The target was a DRBM domain-containing protein from Agaricomycetes. Its site combined strands, flanking helices and loops, and the binder was an antibody Fv.

Target sequence: MSSVDQWRMELNNYLQRSQQTGILSWEVTSSGPPHARIWTAVAYIRGVEYGHASASTSAGAKEEAARQTLSALRAERAGY

Starting Fv: VH: QITLKESGPTLVKPTQTLTLTCTFSGFPFSTPGIQMSWIRQPPGKALEWLASINVRDKKRYNPSLKSRLTVTKDTSKNQVVLTMTNMDPVDTATYYCARQKSFYIEYWGQGTLVTVSS VL: DIQMTQSPSSLSTSVGDRVTITCRASQDIYKNVAWYQQKPGKAPKLLIYDADRLYSGVASRFSGSGSGTDFTFTISSLQPEDVATYFCQQDFNWPYTFGQGTKLEIK

The two are predicted to dock like this:
Amino acid sequence: MSSVDQWRMELNNYLQRSQQTGILSWEVTSSGPPHARIWTAVAYIRGVEYGHASASTSAGAKEEAARQTLSALRAERAGY
Amino acid sequence: QITLKESGPTLVKPTQTLTLTCTFSGFPFSTPGIQMSWIRQPPGKALEWLASINVRDKKRYNPSLKSRLTVTKDTSKNQVVLTMTNMDPVDTATYYCARQKSFYIEYWGQGTLVTVSS
Amino acid sequence: DIQMTQSPSSLSTSVGDRVTITCRASQDIYKNVAWYQQKPGKAPKLLIYDADRLYSGVASRFSGSGSGTDFTFTISSLQPEDVATYFCQQDFNWPYTFGQGTKLEIK
Repeated sequence: MSSVDQWRMELNNYLQRSQQTGILSWEVTSSGPPHARIWTAVAYIRGVEYGHASASTSAGAKEEAARQTLSALRAERAGY
Repeated sequence: QITLKESGPTLVKPTQTLTLTCTFSGFPFSTPGIQMSWIRQPPGKALEWLASINVRDKKRYNPSLKSRLTVTKDTSKNQVVLTMTNMDPVDTATYYCARQKSFYIEYWGQGTLVTVSS
Repeated sequence: DIQMTQSPSSLSTSVGDRVTITCRASQDIYKNVAWYQQKPGKAPKLLIYDADRLYSGVASRFSGSGSGTDFTFTISSLQPEDVATYFCQQDFNWPYTFGQGTKLEIK
């Protein structure tokens, strides 16, 4: 298990290297009873969904959504 | 092979509602970063992005036209549908379906000319 | 909305000449610009993305540059098949907006 914000940090670094830090935005919501709350995070690149994940914490949901987003951005660049 | 094709009426009277269908194939709609978009071009004028939809039903609309536009999808048929209400002669344009990623729009349908006249 | 102001609106030049077309964005969009070629009766064709990256299969005489608000598209040596209208587009955020186009002709 990496640090709690490893993937968000790597995603931000990736965008900074490409001079595109202004294109990432987040939507974070929660649902369910207080003792079993589920958090959902959606990462948007240029307004387009790139990551979507749910977890027992908002940080965990954001981390998985960031991993998905970074993986998708890297795949797009490699497919040039 | 990726294909996109627009279908629907080519002549619409003022005040009527336009419904266009885009049928696509050759890629997984669930691929992260993909959305299907509608773009139009009046004769001799600039392209205008209208709307988009992704596999999770996240919809975006051009704010100048939002009250007139609805985009929906039928994933089982690989279709996206655009509805535009209260058509006017100024809406005469070629309407394109496109596959969009955040970096570019690389796949366009051939387009369908919709003429709005009495 | 982010406005893309393109110039010139038309251009007539000779085969072999260098062609330059510019776009200005109404706000900082970093490198989030694409350039398209459109021939009469056809859908646009992507040439350049991320301001300066050549799309796969596009001839190397096409190039782009710029960042922030000012962007340039260049054809290094005009060929007869390059007669078309060229558009810039910002893909920074919705609504995704296009320049009004540059009609390129050979005199």

The site centred on target Tyr44 to His52, where Arg46 and Gly47 formed a loop between strands. All structures and outcomes were computed, and none was measured. Numbering runs sequentially along each chain, with binder residues marked heavy or light. Each design was made from, and compared with, the best so far, called the parent sequence.

## Light Asp50

Swapping light Asp50 to Ile made the Fv bind worse in prediction. The aspartate had formed a salt bridge with target Arg46, which isoleucine cannot do. Losing that charge was a plausible cause, although the variant could not be placed reliably.

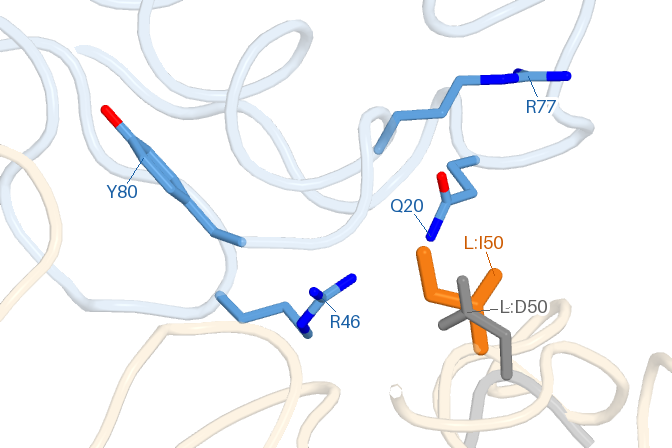
Light Asp50 to Ile, with the old side chain gray, the new one orange, and target Gln20, Arg46, Arg77 and Tyr80 blue. In every panel, a dashed line is a polar contact in that particular model; some don't hold up in repeat predictions, and the text doesn't count them.

## Light Phe92 and Trp94

The design combining light Phe92 to Glu and light Trp94 to Tyr was predicted to outperform the parent sequence. Light Phe92 had rested against target Gly22 and Ile23; in a shifted pose, the glutamate made a backbone hydrogen bond to target Arg46. Light Tyr94 packed against target Gly47, which the tryptophan had only grazed. Neither swap could be credited alone, and both were carried forward.

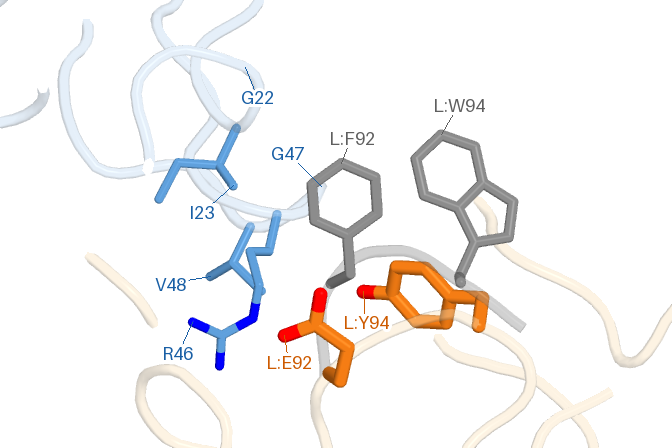
Light Phe92 to Glu and Trp94 to Tyr, with target Gly22, Ile23, Arg46 and Gly47.

## Heavy Arg56

Given heavy Arg56 to Lys, the Fv was expected to bind worse. Arginine had lain against target Glu49 and His52, forming a salt bridge with the former. Lysine kept only the packing against the glutamate, suggesting that arginine's reach and flat guanidinium group mattered beyond charge alone.

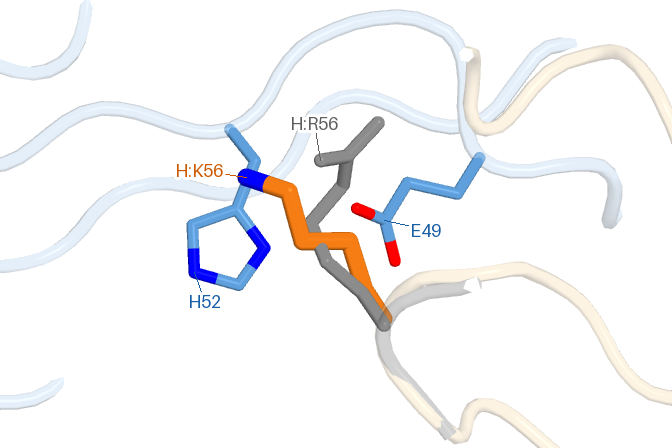
Heavy Arg56 to Lys beside target Glu49 and His52, with the old binder overlaid on the new pose.

## Heavy Lys58 and Ser102, light Glu92

After heavy Lys58 to Phe, heavy Ser102 to Leu and light Glu92 to Trp, predicted binding was far weaker. The lysine had contacted target Tyr44, the serine had hydrogen-bonded to target Tyr50 and Glu76, and the glutamate had bonded through its backbone to target Arg46. No dependable pose emerged to show which hydrophobic replacement was responsible.

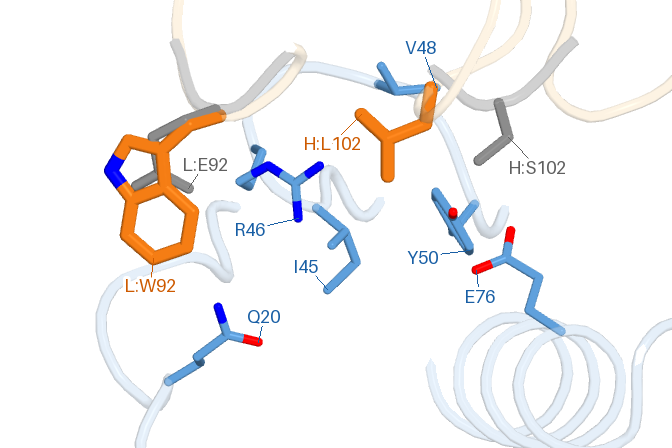
Heavy Ser102 to Leu and light Glu92 to Trp, overlaid on the earlier pose, with target Arg46, Tyr50 and Glu76.

## Heavy Gln100

Benchmarked against the parent sequence, heavy Gln100 to Trp ranked about equally for predicted binding and was not kept. Glutamine had only brushed target Val48, and tryptophan found no lasting contact. Light Arg53 lost its packing against target Arg77, and light Glu92 its backbone bond. Both losses had also accompanied heavy Arg56 to Lys, so that earlier penalty probably arose at the swapped residue.

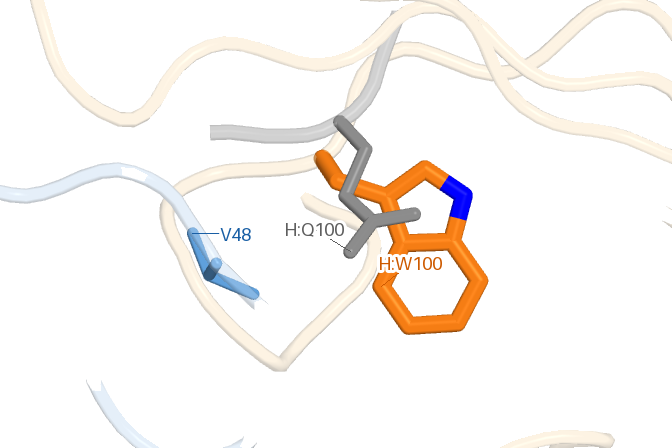
Heavy Gln100 to Trp, with target Val48.

## Light Asn32 to Pro

Light Asn32 to Pro made the modelled Fv bind worse. Proline still lay against target Arg46 but lacked the amide that had hydrogen-bonded to it. The pose also shifted, and heavy Ser102 rearranged its hydrogen bonds. The missing polar partner, or proline's constraint on the backbone, may have been the cause.

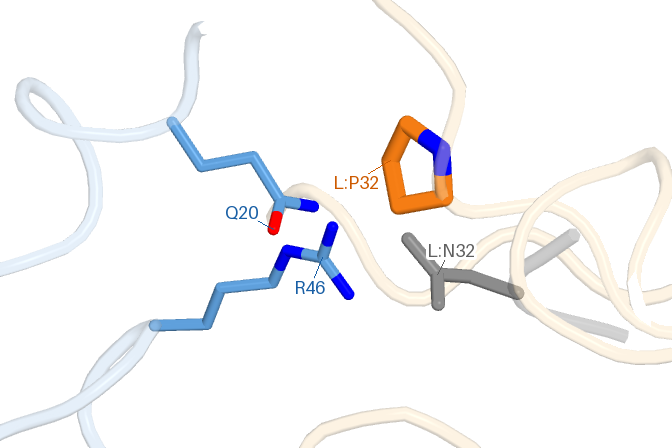
Light Asn32 to Pro, with target Gln20 and Arg46.

## Heavy Lys58

The heavy Lys58 to Trp design was computed to perform far worse than the parent sequence. Lysine had packed against target Tyr44, whereas the variant had no reliable pose. Together with the earlier design containing phenylalanine here, this suggested that a bulky ring could not replace the flexible, charged chain.

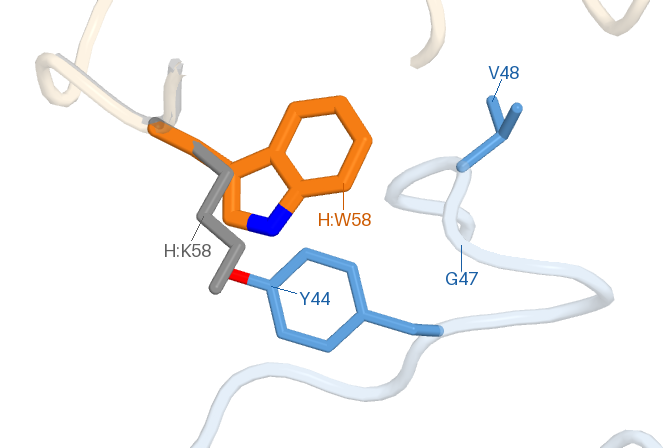
Heavy Lys58 to Trp, overlaid on the earlier pose, with target Tyr44, Gly47 and Val48.

## Heavy Gln100 and light Asp91

With heavy Gln100 to Asp and light Asp91 to Tyr, the Fv was expected to bind far worse. Light Asp91 had held target Arg46 through a salt bridge and a backbone hydrogen bond; tyrosine offered only packing. Heavy Asp100 made no stable contact. The lost salt bridge seemed the likelier cause, although the swaps were not separated.

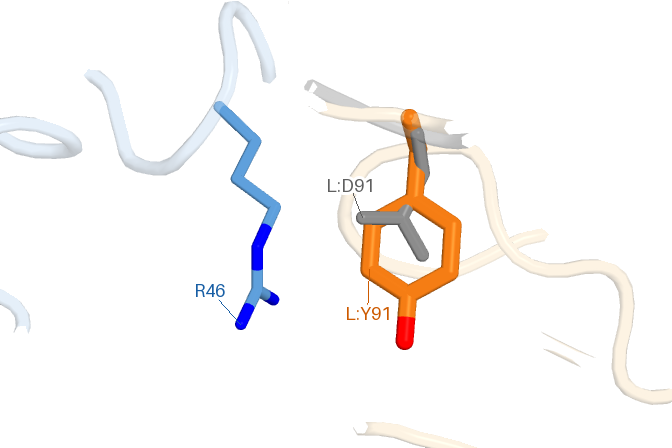
Light Asp91 to Tyr beside target Arg46, with the old binder overlaid on the new pose.

## Heavy Gln35

Predicted binding after heavy Gln35 to Trp was far weaker. Glutamine had made only glancing contact with target Val48, too little to explain the drop, and the variant's pose was uncertain. There may have been no room for an indole ring.

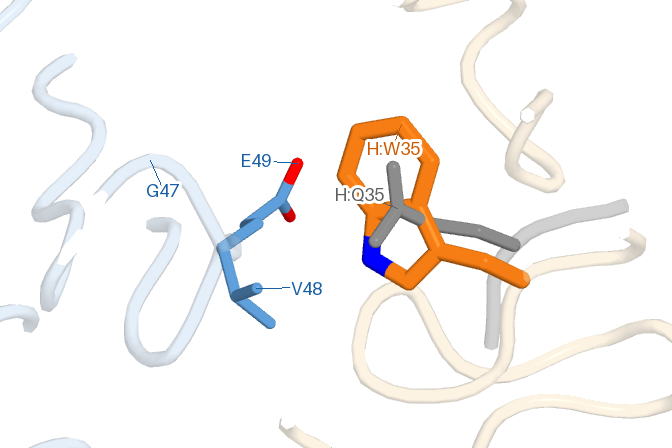
Heavy Gln35 to Trp, with target Gly47, Val48 and Glu49.

## Heavy Phe103 and light Glu92

Heavy Phe103 to Val with light Glu92 to Leu ranked far below the parent sequence for predicted binding. The phenyl ring had spanned target Ile45, Arg46, Val48 and Tyr50, while the smaller valine reached only the arginine. Light Leu92 lost the backbone bond and scarcely met target Ile23 and Arg46. Either loss could have contributed.

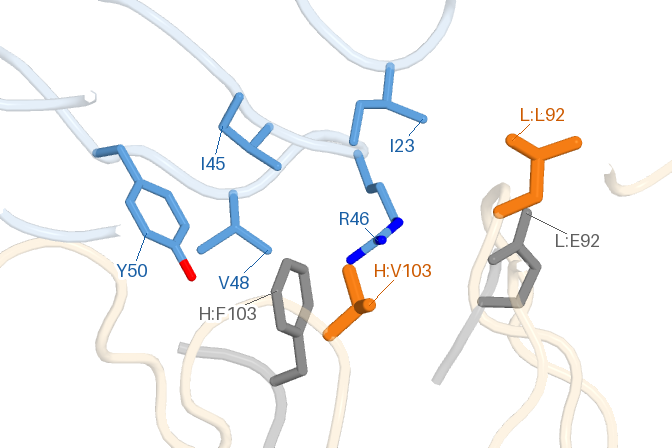
Heavy Phe103 to Val and light Glu92 to Leu, with target Ile23, Ile45, Arg46, Val48 and Tyr50.

## Heavy Arg60

Heavy Arg60 to Met was predicted to make the Fv bind worse. Arginine had rested against target Gly47 and hydrogen-bonded to its backbone. Methionine, whose side chain cannot donate such a bond, held no steady contact, which probably explained the decline.

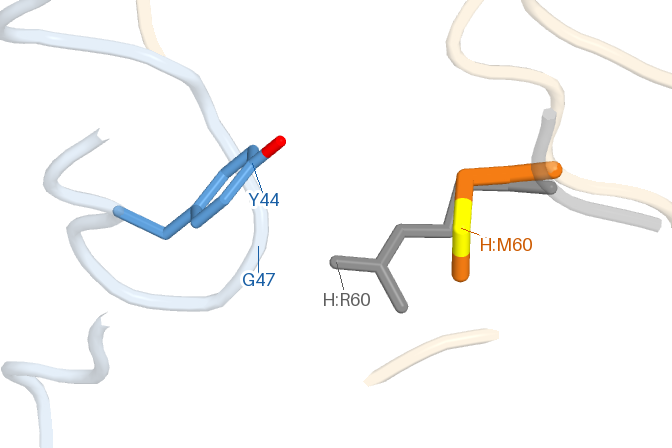
Heavy Arg60 to Met, with target Tyr44 and Gly47.

## Heavy Gln35 and Asn54

The design pairing heavy Gln35 to Trp with heavy Asn54 to His performed far worse than the parent sequence in prediction. Asparagine had hydrogen-bonded to target Glu49, but no trustworthy pose showed whether histidine could do so. Since the tryptophan alone had been very damaging, the histidine's effect remained unknown.

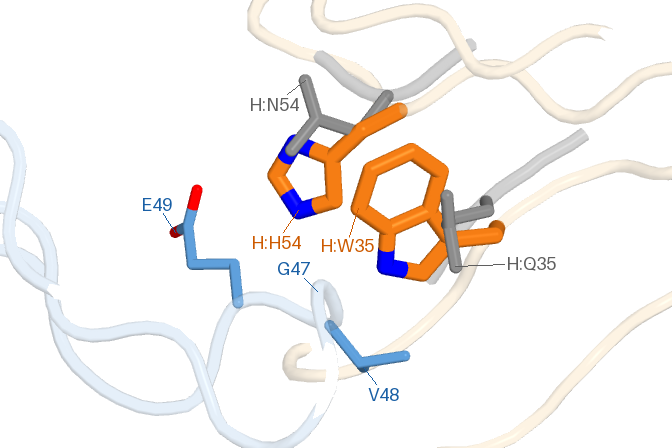
Heavy Gln35 to Trp and Asn54 to His, with target Gly47, Val48 and Glu49.

## Light Asn32 to Asp

Given light Asn32 to Asp, the Fv was expected to bind better, and this design became the parent sequence. The similarly sized aspartate preserved the packing against target Arg46 and turned a hydrogen bond into a salt bridge. Contacts elsewhere changed just as they had with proline, so the new charge was the likely source of the gain.

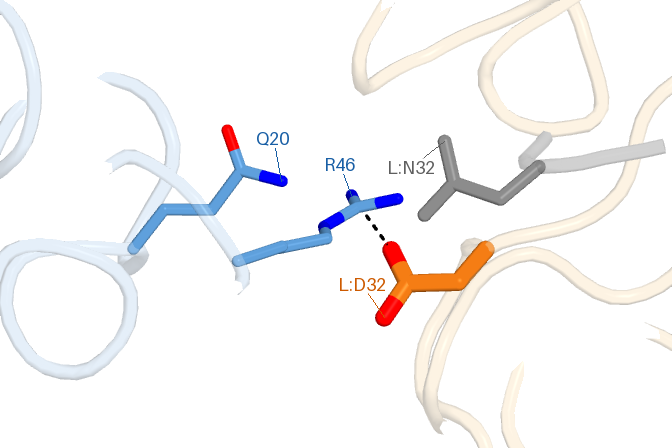
Light Asn32 to Asp, with target Gln20 and Arg46.

## Heavy Lys101 and Ser102, light Asp32

After heavy Lys101 to Tyr, heavy Ser102 to Tyr and the reversion of light Asp32 to Asn, predicted binding was stronger, and all three swaps were kept. Heavy Tyr101 lay against target Tyr80, whereas lysine had met target Glu76. Heavy Tyr102 gave up serine's hydrogen bonds but packed against target Ala72 as well as Tyr50. Light Asn32 returned to hydrogen bonding with target Arg46.

As the pose shifted, heavy Lys58 gained a salt bridge with target Glu27, and heavy Asn54 bonded to target Glu49 while heavy Gly33 lost its backbone bond there. The aromatic packing and new pose plausibly outweighed the surrendered salt bridge, although no swap was isolated.

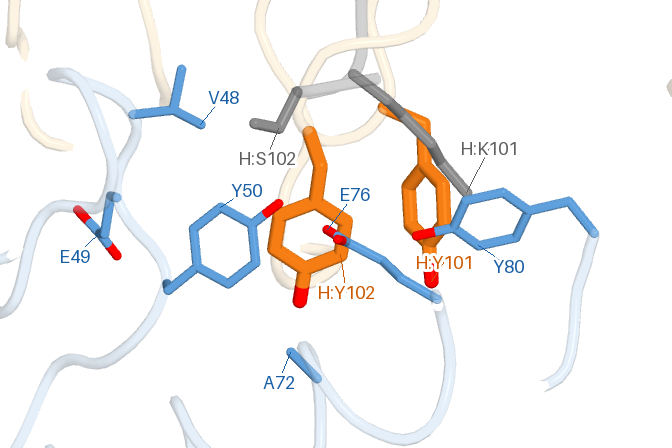
Heavy Lys101 to Tyr and Ser102 to Tyr beside target Tyr50, Ala72, Glu76 and Tyr80, with the old binder overlaid on the new pose.

## Heavy Phe103 and light Tyr30

Against the parent sequence, heavy Phe103 to Lys with light Tyr30 to Asn ranked far lower for predicted binding. The phenylalanine had covered the largely hydrophobic patch around target Ile45, Val48 and Tyr50, and the tyrosine had contacted target Gln20. No reliable pose was found. Burying a charge in that patch would probably be costly, but the light swap may also have contributed.

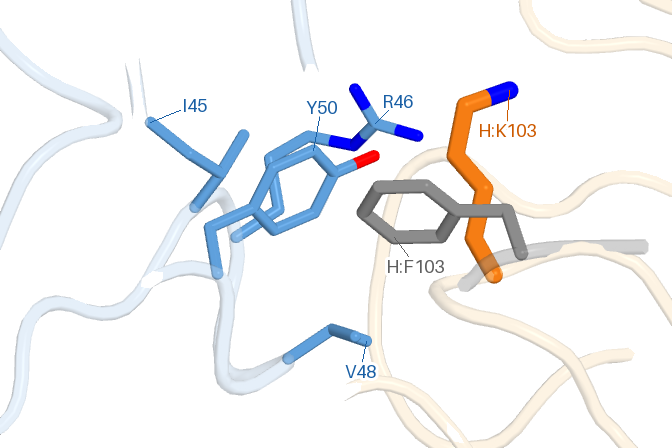
Heavy Phe103 to Lys, overlaid on the earlier pose, with target Ile45, Arg46, Val48 and Tyr50.

## What the predictions favored

The best design carried heavy Lys101 to Tyr, heavy Ser102 to Tyr, light Phe92 to Glu and light Trp94 to Tyr. It was predicted to bind far better than the starting Fv, with a confidently modelled interface.

Final Fv: VH: QITLKESGPTLVKPTQTLTLTCTFSGFPFSTPGIQMSWIRQPPGKALEWLASINVRDKKRYNPSLKSRLTVTKDTSKNQVVLTMTNMDPVDTATYYCARQYYFYIEYWGQGTLVTVSS VL: DIQMTQSPSSLSTSVGDRVTITCRASQDIYKNVAWYQQKPGKAPKLLIYDADRLYSGVASRFSGSGSGTDFTFTISSLQPEDVATYFCQQDENYPYTFGQGTKLEIK

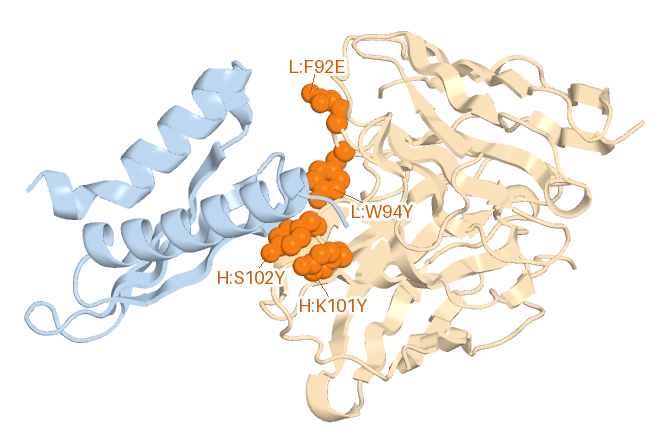
The final complex, with the target pale blue, the binder pale orange and side chains that differ from the start as orange spheres.

The predictions favored acidic and polar partners around target Arg46. Light Asp91 and Glu92 both formed salt bridges with it in the best design, and light position 50 preferred Asp to Ile. At light position 32, Asp beat Asn as a single swap, although the best design carried Asn.

Aromatic side chains were favored at heavy positions 101 to 103, covering target Ile45, Val48, Tyr50, Ala72 and Tyr80. Polar contacts completed the interface: heavy Asn54 and Arg56 with target Glu49, heavy Lys58 with target Glu27, and heavy Arg60 with the backbone of target Gly47.

The predictions argued against Trp at heavy position 35 or 58, Pro at light position 32, and replacing heavy Arg56 or Arg60. On the less direct evidence of combined swaps, they also favored keeping the charge of light Asp91 and the ring of heavy Phe103.